User: Which surface of Neorhizobium flavin reductase does this 66-residue minibinder cover?

Target: MRIFRHVENRELSVCLQSDEIRRSDAVLIATPEYNRSVPSGLKNAIDVGSRPPFQRVWDGLPTAVVSVSPYKLGGFGANHHVRQSLVFLNMPVMQQPEAYLPEVAVMFDDQNRIKSPETRDFLAKVIGSFANWVALIRGEDARARTGQDKRQFENA

Starting binder: LLDYDPSEVAEYIVRYTDKEKGPAFDIIAFPDPESWTTKVAFQIVEMYADHADPEVIYVRERRGHR

Folding the sequences together gives this model.
């Protein structure tokens, strides 16, 4: 059973989702492309999470963007429009590999698995790189190193 | 956003049961009429579980109405 909290009070939904983001180490965005751009729903989600300014839940959260499209460009426009918004929100976006999934309408078999071994291998590389990116940005060593390295050098 | 209008996105939260094994992350899959982004999100979840040593055990789907 899928549980989705339907609230007419938008502020309650905002508060709950903010708490969930703060408990996550990272976010991966999977987006389609509408009219060579980001879907309006995605843009709204980004905008809501950026307010109020000193309670922004996006700030510093490592992320990656995967775009999907039935067309050969793989959602390149939407991917980069999202990335541009994340730059302003100070989100450390994994730069490589870039993940564009073209021709998605014929990508899946009857069991909803990716048919092409080449496409599966590429997506596995994206996922592995994302895990490493998250460890780099939010891992114990990265956070500890930023604060403790300054203090250690000054105290030594 | 994970503080979004629930009717406009589907969200999957992926966590290790042992947080020292790897990061917990949230997948935001924005719907399309053919559910292609949802299918990609499920593949990402399965690949992450296969890549990481155990236990992507917690997937909670949150989705808006259509």
């Amino acid at each position: 059973m899928r549980i989705f909290r339907h609230v007419e009070n938008r502020e309650l939904s905002v508060c709950l989702q903010s708490d969930e983001i703060r408990r996550s180490d990272a976010v991966l965005i999977a987006t389609p492309e509408y009219n060579r751009s980001v879907p309006s729903g995605l843009k709204n989600a980004i905008d809501v999470g950026s307010r109020p300014p000193f309670q922004r839940v996006w700030d510093g959260l490592p992320t990656a963007v995967v775009s999907v499209s039935p067309y050969k460009l793989g959602g390149f426009g939407a991917n980069h429009h999202v990335r541009q918004s994340l730059v302003f929100l100070n989100m450390p976006v994994m730069q490589q590999p870039e993940a564009y999934l073209p021709e998605v309408a014929v990508m899946f078999d009857d069991q909803n698995r990716i048919k092409s071994p080449e496409t599966r291998d590429f997506l596995a590389k994206v996922i592995g790189s994302f895990a490493n990116w998250v460890a780099l940005i939010r891992g114990e060593d990265a956070r500890a190193r930023t604060g403790q390295d300054k203090r250690q050098f000054e105290n030594a | 956003l994970l503080d979004y209008d629930p009717s406009e996105v589907a969200e999957y939260i992926v966590r290790y049961t042992d947080k020292e094994k790897g990061p917990a992350f949230d997948i935001i899959a924005f719907p399309d009429p053919e559910s292609w982004t949802t299918k990609v999100a499920f593949q990402i979840v399965e690949m992450y579980a296969d890549h990481a040593d155990p236990e992507v055990i917690y997937v909670r789907e949150r989705r808006g109405h259509r």

Advisor: It covers a target strand and the largely nonpolar surface beside it. The binder's second strand pairs with target Ala26 to Ala30, while its helix lies against target Val68, Leu101, Phe108, Leu123 and Ile127. All structures and binding changes here are computed predictions, not measurements. Each variant carries a replacement in the binder and is compared with the reference, the best design so far.

User: Loop residue Arg63 has no steady target contact. After arginine 63 to phenylalanine, how well does the binder bind?

Advisor: About as well as before, by prediction. The binder shifts, but the ring finds no lasting partner either.

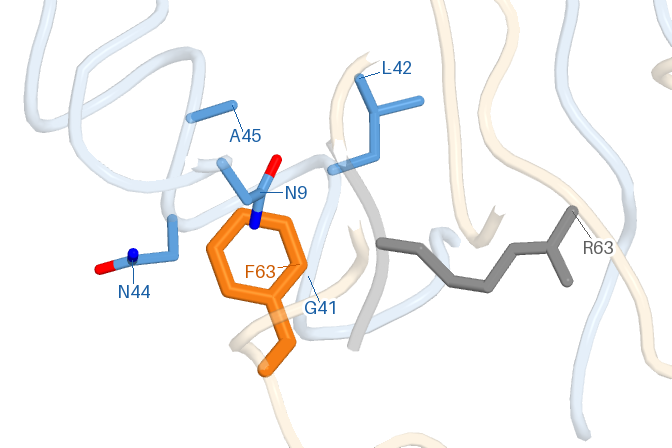
Arginine 63 to phenylalanine, with the old side chain gray, the new one orange, and target residues including Leu42 and Asn44 blue. Dashes in these pictures mark polar contacts in a single prediction; the text follows the consensus of the predictions, so the two can differ.

User: In the helix, Val40 touches target Val68, Leu101 and Phe108. What does valine 40 to leucine mean for engagement?

Advisor: No change is predicted. Leucine meets target Leu101 and Leu123, and binder Gln43 and Tyr48 gain hydrogen bonds while Ala24 loses one. These changes may cancel.

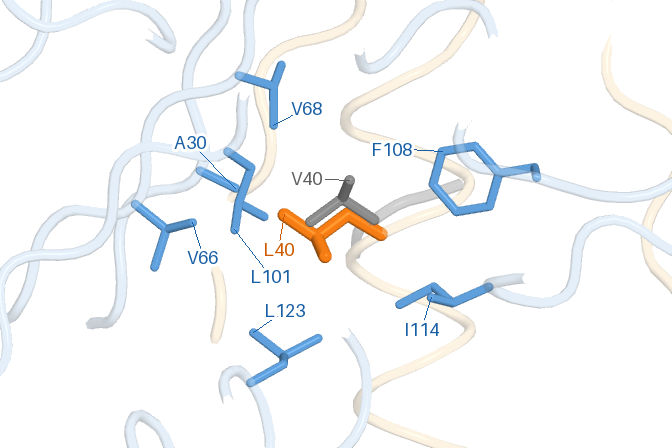
Valine 40 to leucine among target Val68, Leu101, Phe108 and Leu123.

User: Good or bad for binding: leucine 2 to tyrosine, at a loop position with no stable contact?

Advisor: Neither, in the model. The pose moves, but tyrosine also fails to settle on the target.

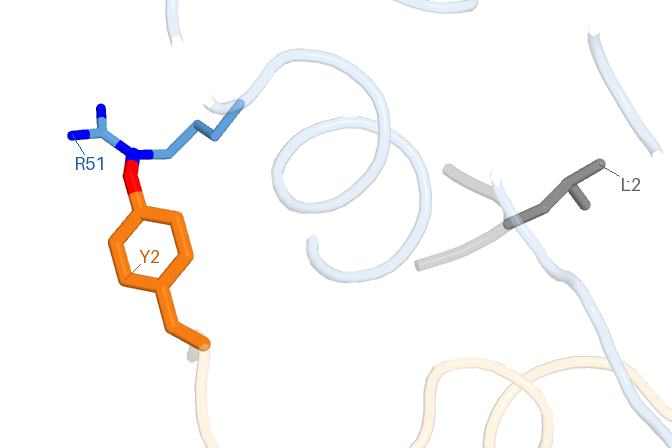
Leucine 2 to tyrosine, with target Arg51.

User: Gly64 is another loop residue without a regular partner. What happens in the glycine 64 to arginine variant?

Advisor: Predicted binding stays put. Despite a shift in pose, the added charge pairs steadily with nothing on the target.

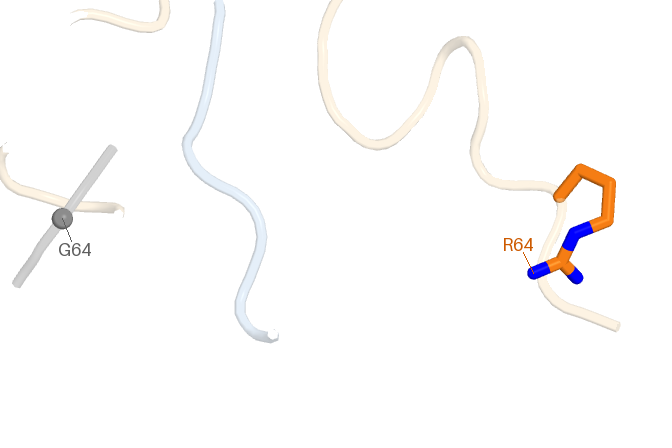
Glycine 64 to arginine, with no target residue close enough to draw.

User: Asp26 makes backbone hydrogen bonds to target Ala26 and Leu28. How is binding after aspartate 26 to asparagine?

Advisor: It is expected to be much the same. Asparagine adds a hydrogen bond to target Ser24, while binder Arg15 loses its salt bridge to target Glu20. The strand pairing survives, which probably explains the tolerance.

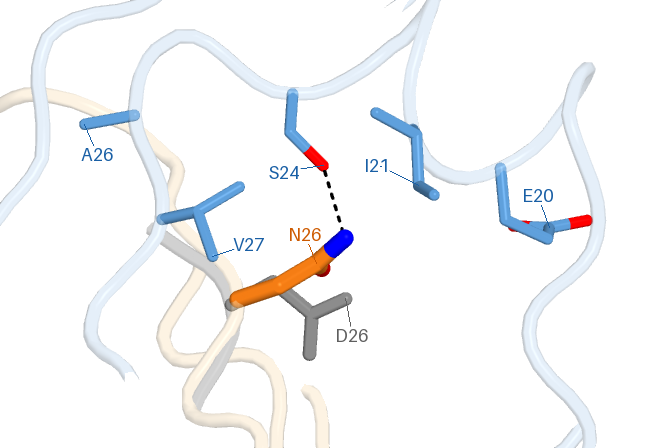
Aspartate 26 to asparagine near target Ser24, Ala26 and Val27.

User: Helix residue Ile44 rests on target Leu123 and Ile127. Predict the consequence of isoleucine 44 to leucine.

Advisor: Stronger engagement is predicted, and this becomes the reference. Leucine keeps target Leu123, and the binder resettles, bringing its Phe25 against target Ile127 and its Met47 against target Ala124. Moving the side chain's branch away from the backbone may help its neighbours fit.

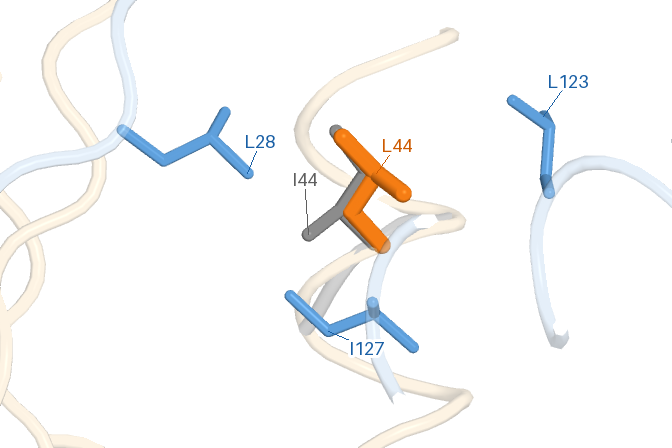
Isoleucine 44 to leucine beside target Leu28, Leu123 and Ile127.

User: On the third strand, Val59 touches target Val7. Is valine 59 to leucine good or bad?

Advisor: Neither, as computed. Leucine meets target Cys15 instead, apparently trading one small nonpolar contact for another.

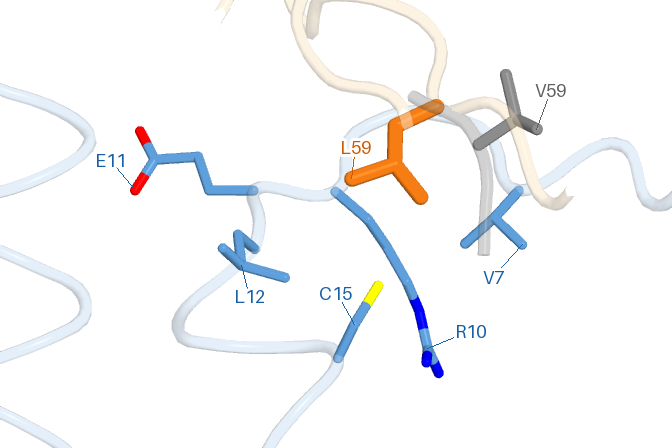
Valine 59 to leucine, with target Val7, Leu12 and Cys15.

User: Loop residue Phe30 lies against target Gly41, Leu42 and Ala45, and its backbone bonds to target Ala30. What happens with phenylalanine 30 to glutamine?

Advisor: Predicted binding goes down. The variant cannot be placed reliably, so its contacts are unknown. A polar amide is presumably a poor substitute for a ring on this hydrophobic patch.

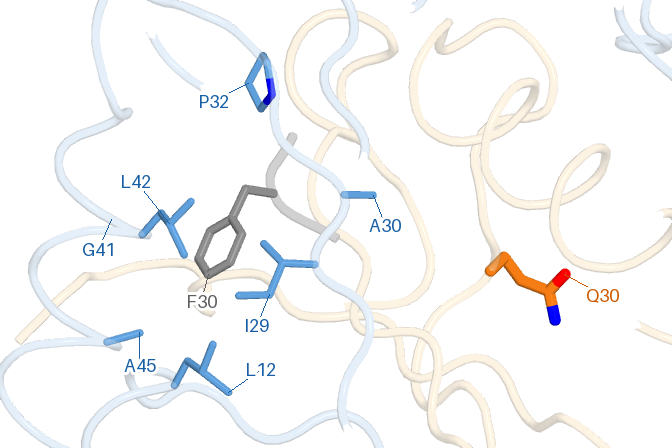
Phenylalanine 30 to glutamine, overlaid on the reference pose near target Gly41, Leu42 and Ala45.

User: Pro23, on the second strand, touches target Val134. After proline 23 to leucine, how well does it bind?

Advisor: Far better, the prediction says, and the replacement is kept. Leucine reaches target Asp25, Ala135 and Arg138 as well as Val134. Its longer side chain probably fills space against that target helix, and removing proline may also ease the strand's geometry.

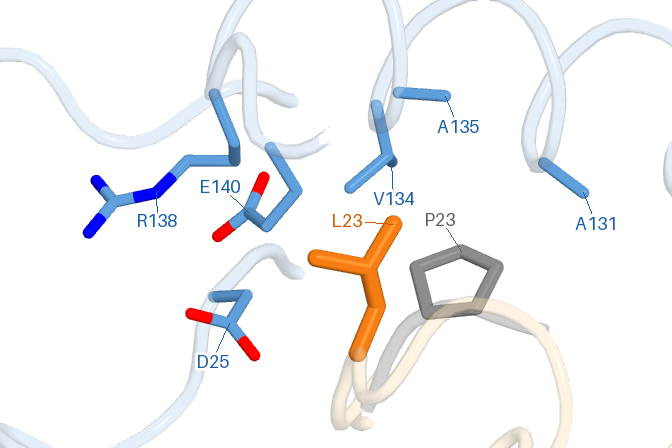
Proline 23 to leucine beside target Asp25, Val134, Ala135 and Arg138.

User: Helix residue Met47 contacts target Arg120, Leu123 and Ala124. How would methionine 47 to glutamate affect engagement?

Advisor: No change is expected. Glutamate retains only target Ala124 and forms no salt bridge with Arg120. New contacts elsewhere, including binder Gln43 with that arginine, may compensate.

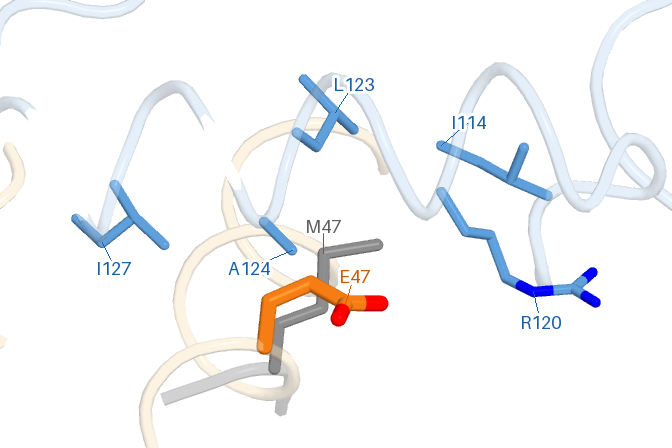
Methionine 47 to glutamate near target Arg120, Leu123 and Ala124.

User: Loop residue Lys21 hydrogen-bonds to target Asn132. Good or bad: lysine 21 to threonine?

Advisor: Good, by prediction, so the reference now carries it. Threonine gives up that bond and only grazes target Ala142. The benefit may come from the altered pose, in which binder Ile28 meets target Trp58 and binder Leu44 meets target Leu28.

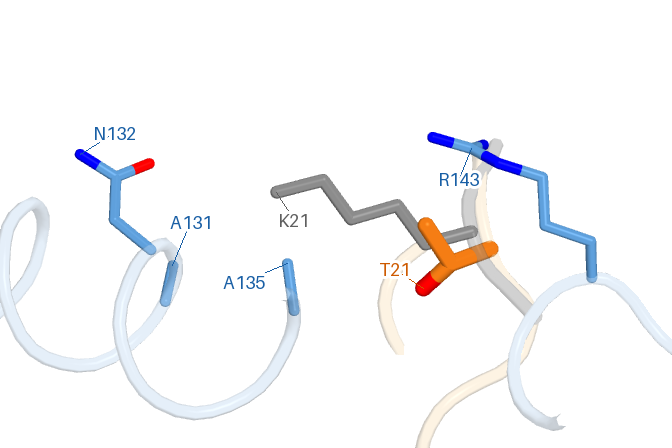
Lysine 21 to threonine, with target Asn132, Ala135 and Arg143.

User: Val59 now just brushes target Leu12. What happens in the valine 59 to isoleucine variant?

Advisor: Modelled binding drops. Isoleucine skims target His6, and binder Leu44 loses target Leu28. The local contacts do not explain why leucine is tolerated here and isoleucine is not.

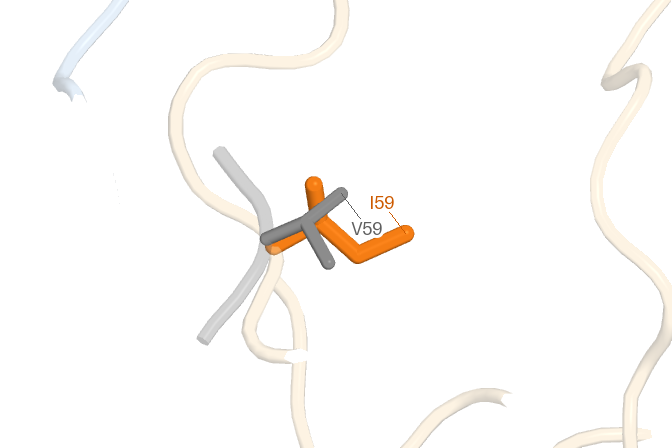
Valine 59 to isoleucine, with no target residue within drawing range.

User: Val40 still sits against target Val68, Leu101 and Phe108. How is binding after valine 40 to tyrosine?

Advisor: It is predicted to be far weaker. Tyrosine touches target Val66, Val68, Leu101 and Leu123, but binder Lys39, Leu44 and Met47 each lose a contact. Since leucine is tolerated, the bulkier, polar-tipped ring probably exceeds what this pocket accepts.

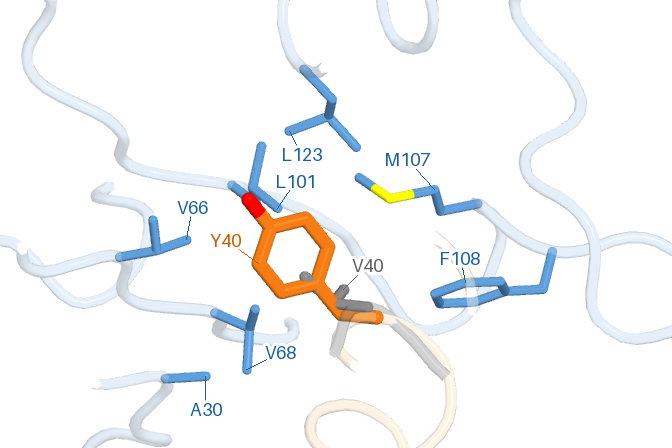
Valine 40 to tyrosine among target Val66, Val68, Leu101 and Leu123.

User: Loop residue Asp32 leans on target Pro32. Predict the effect of aspartate 32 to isoleucine.

Advisor: Much weaker engagement is expected. Isoleucine adds target Tyr34, but the binder moves, breaking its Arg15 salt bridge to target Glu20 and its Asp26 hydrogen bond to target Ser24. Aspartate may support a loop shape that isoleucine disfavors.

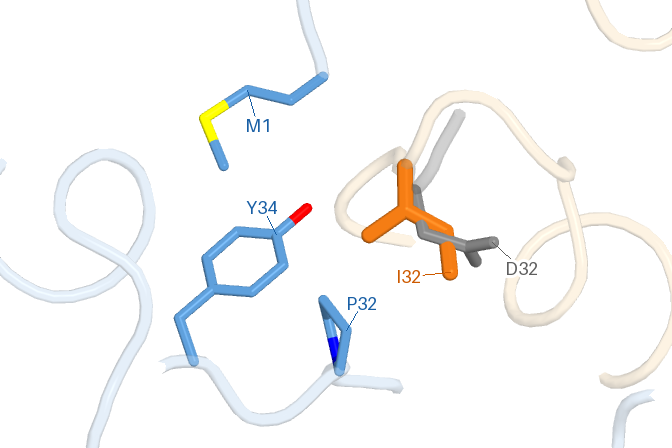
Aspartate 32 to isoleucine beside target Pro32 and Tyr34.

User: Helix residue Tyr48 lightly touches target Ile127 and Ala131. Is tyrosine 48 to leucine good or bad?

Advisor: Bad, in the model. Leucine settles on target Ile127, but binder Val40 parts from target Val68 and Phe108. A closer fit here seems to cost packing further along the helix.

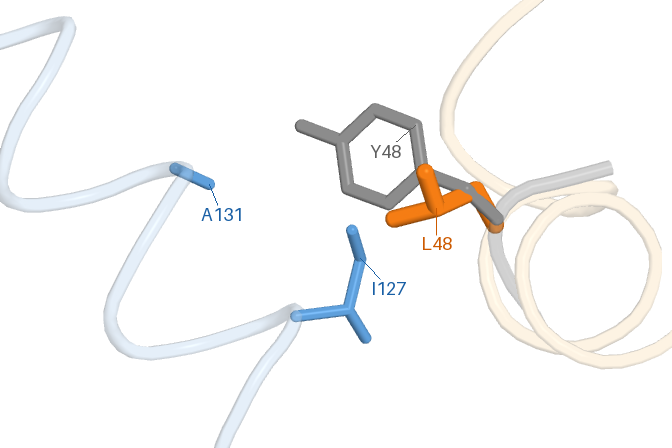
Tyrosine 48 to leucine, with target Ile127 and Ala131.

User: On the first strand, Tyr16 grazes target Ile127 and Phe130. What does tyrosine 16 to leucine do to binding?

Advisor: Predicted binding goes up, making this the reference. Leucine has no persistent target contact, so the cause is unclear. Removing the ring may let the binder seat itself better.

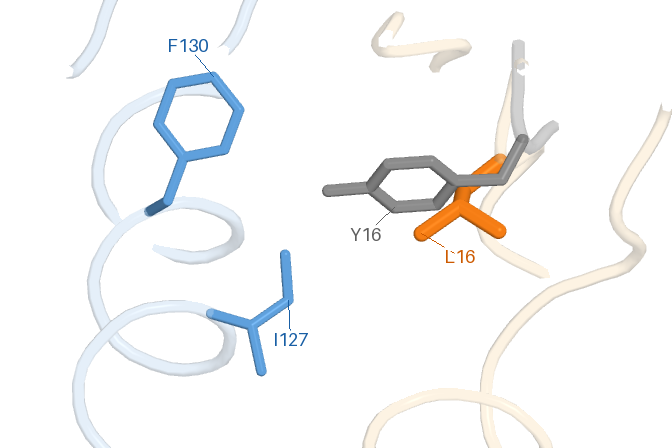
Tyrosine 16 to leucine, with target Ile127 and Phe130.

User: Met47 still touches target Arg120, Leu123 and Ala124. How well does this reference bind after methionine 47 to glutamate?

Advisor: Again about as well, by prediction. Glutamate keeps only target Ala124, while binder Gln43 picks up target Leu123, perhaps covering for the methionine. The replacement is not kept.

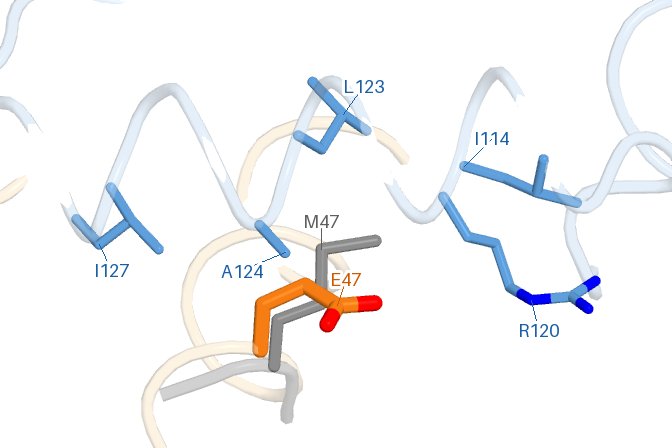
Methionine 47 to glutamate beside target Arg120, Leu123 and Ala124.

User: Ala24 bonds through its backbone to target Asp25 and Ala26. What follows for engagement from alanine 24 to serine?

Advisor: No computed change. Serine keeps the same hydrogen bonds, as one would expect when the backbone supplies them.

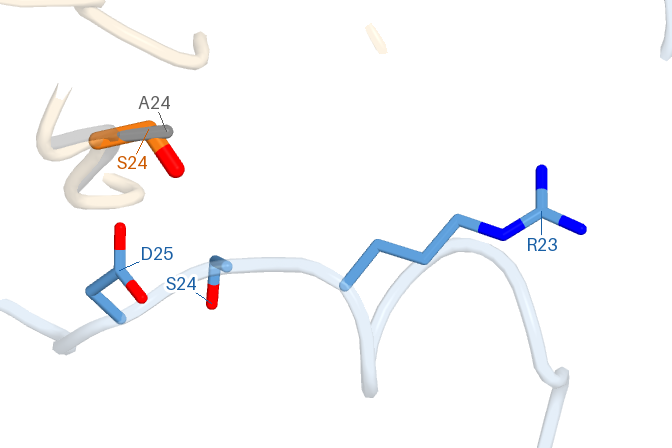
Alanine 24 to serine near target Arg23, Ser24 and Asp25.

User: Tyr12, on the first strand, lacks a steady target contact. Good or bad: tyrosine 12 to alanine?

Advisor: Good, as modelled, and it joins the reference. Alanine has no partner either, but binder Ile28, Phe30 and Tyr58 gain contacts with target Leu12, Leu16 and Glu11, respectively. Less bulk may let that target helix nestle closer.

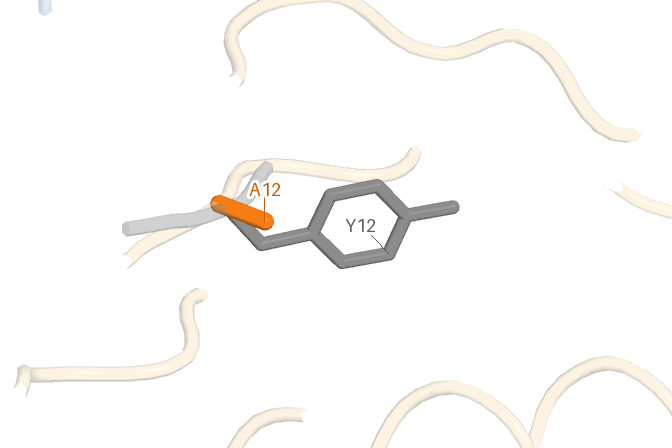
Tyrosine 12 to alanine, with no target residue near enough to show.

User: Which design ranks highest overall?

Advisor: The one combining Ala12, Leu16, Thr21, Leu23 and Leu44. It is predicted to bind far better than the start, with a confidently modelled interface.

Its sequence: LLDYDPSEVAEAIVRLTDKETGLAFDIIAFPDPESWTTKVAFQLVEMYADHADPEVIYVRERRGHR

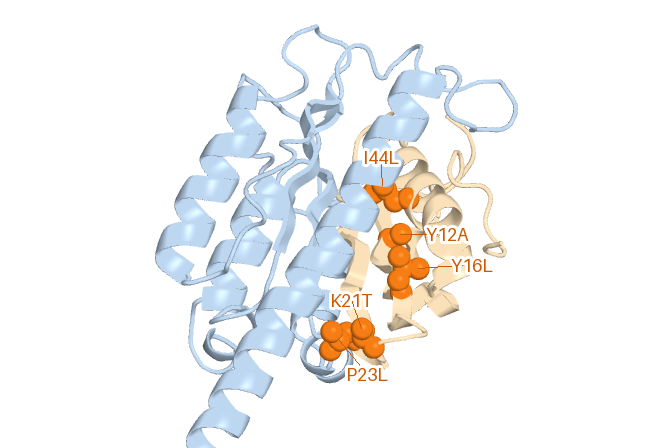
The final complex, with the target pale blue, the binder pale orange, and side chains that differ from the start as orange spheres.

User: What does this target want from a binder?

Advisor: The predictions favor a strand whose positions 24, 26 and 28 pair with the target's backbone, flanked by hydrophobic side chains: leucine at 23 against target Val134, and phenylalanine at 30 against target Leu42 and Ala45. They also favor keeping aspartate at 32.

Along the binder's helix, they prefer valine or leucine at 40, leucine at 44 and tyrosine at 48, while 47 accepts methionine or glutamate. Binder Arg15, Phe25 and Trp36 also line the interface, though no variant tests them. At 12, 16 and 21, smaller side chains are favored despite little direct contact.

The replacements they argue against are glutamine at 30, leucine at 48, isoleucine at 59 and, most strongly, tyrosine at 40 and isoleucine at 32. Those last two both gain local contacts while others are lost, so a replacement is best judged across the whole interface.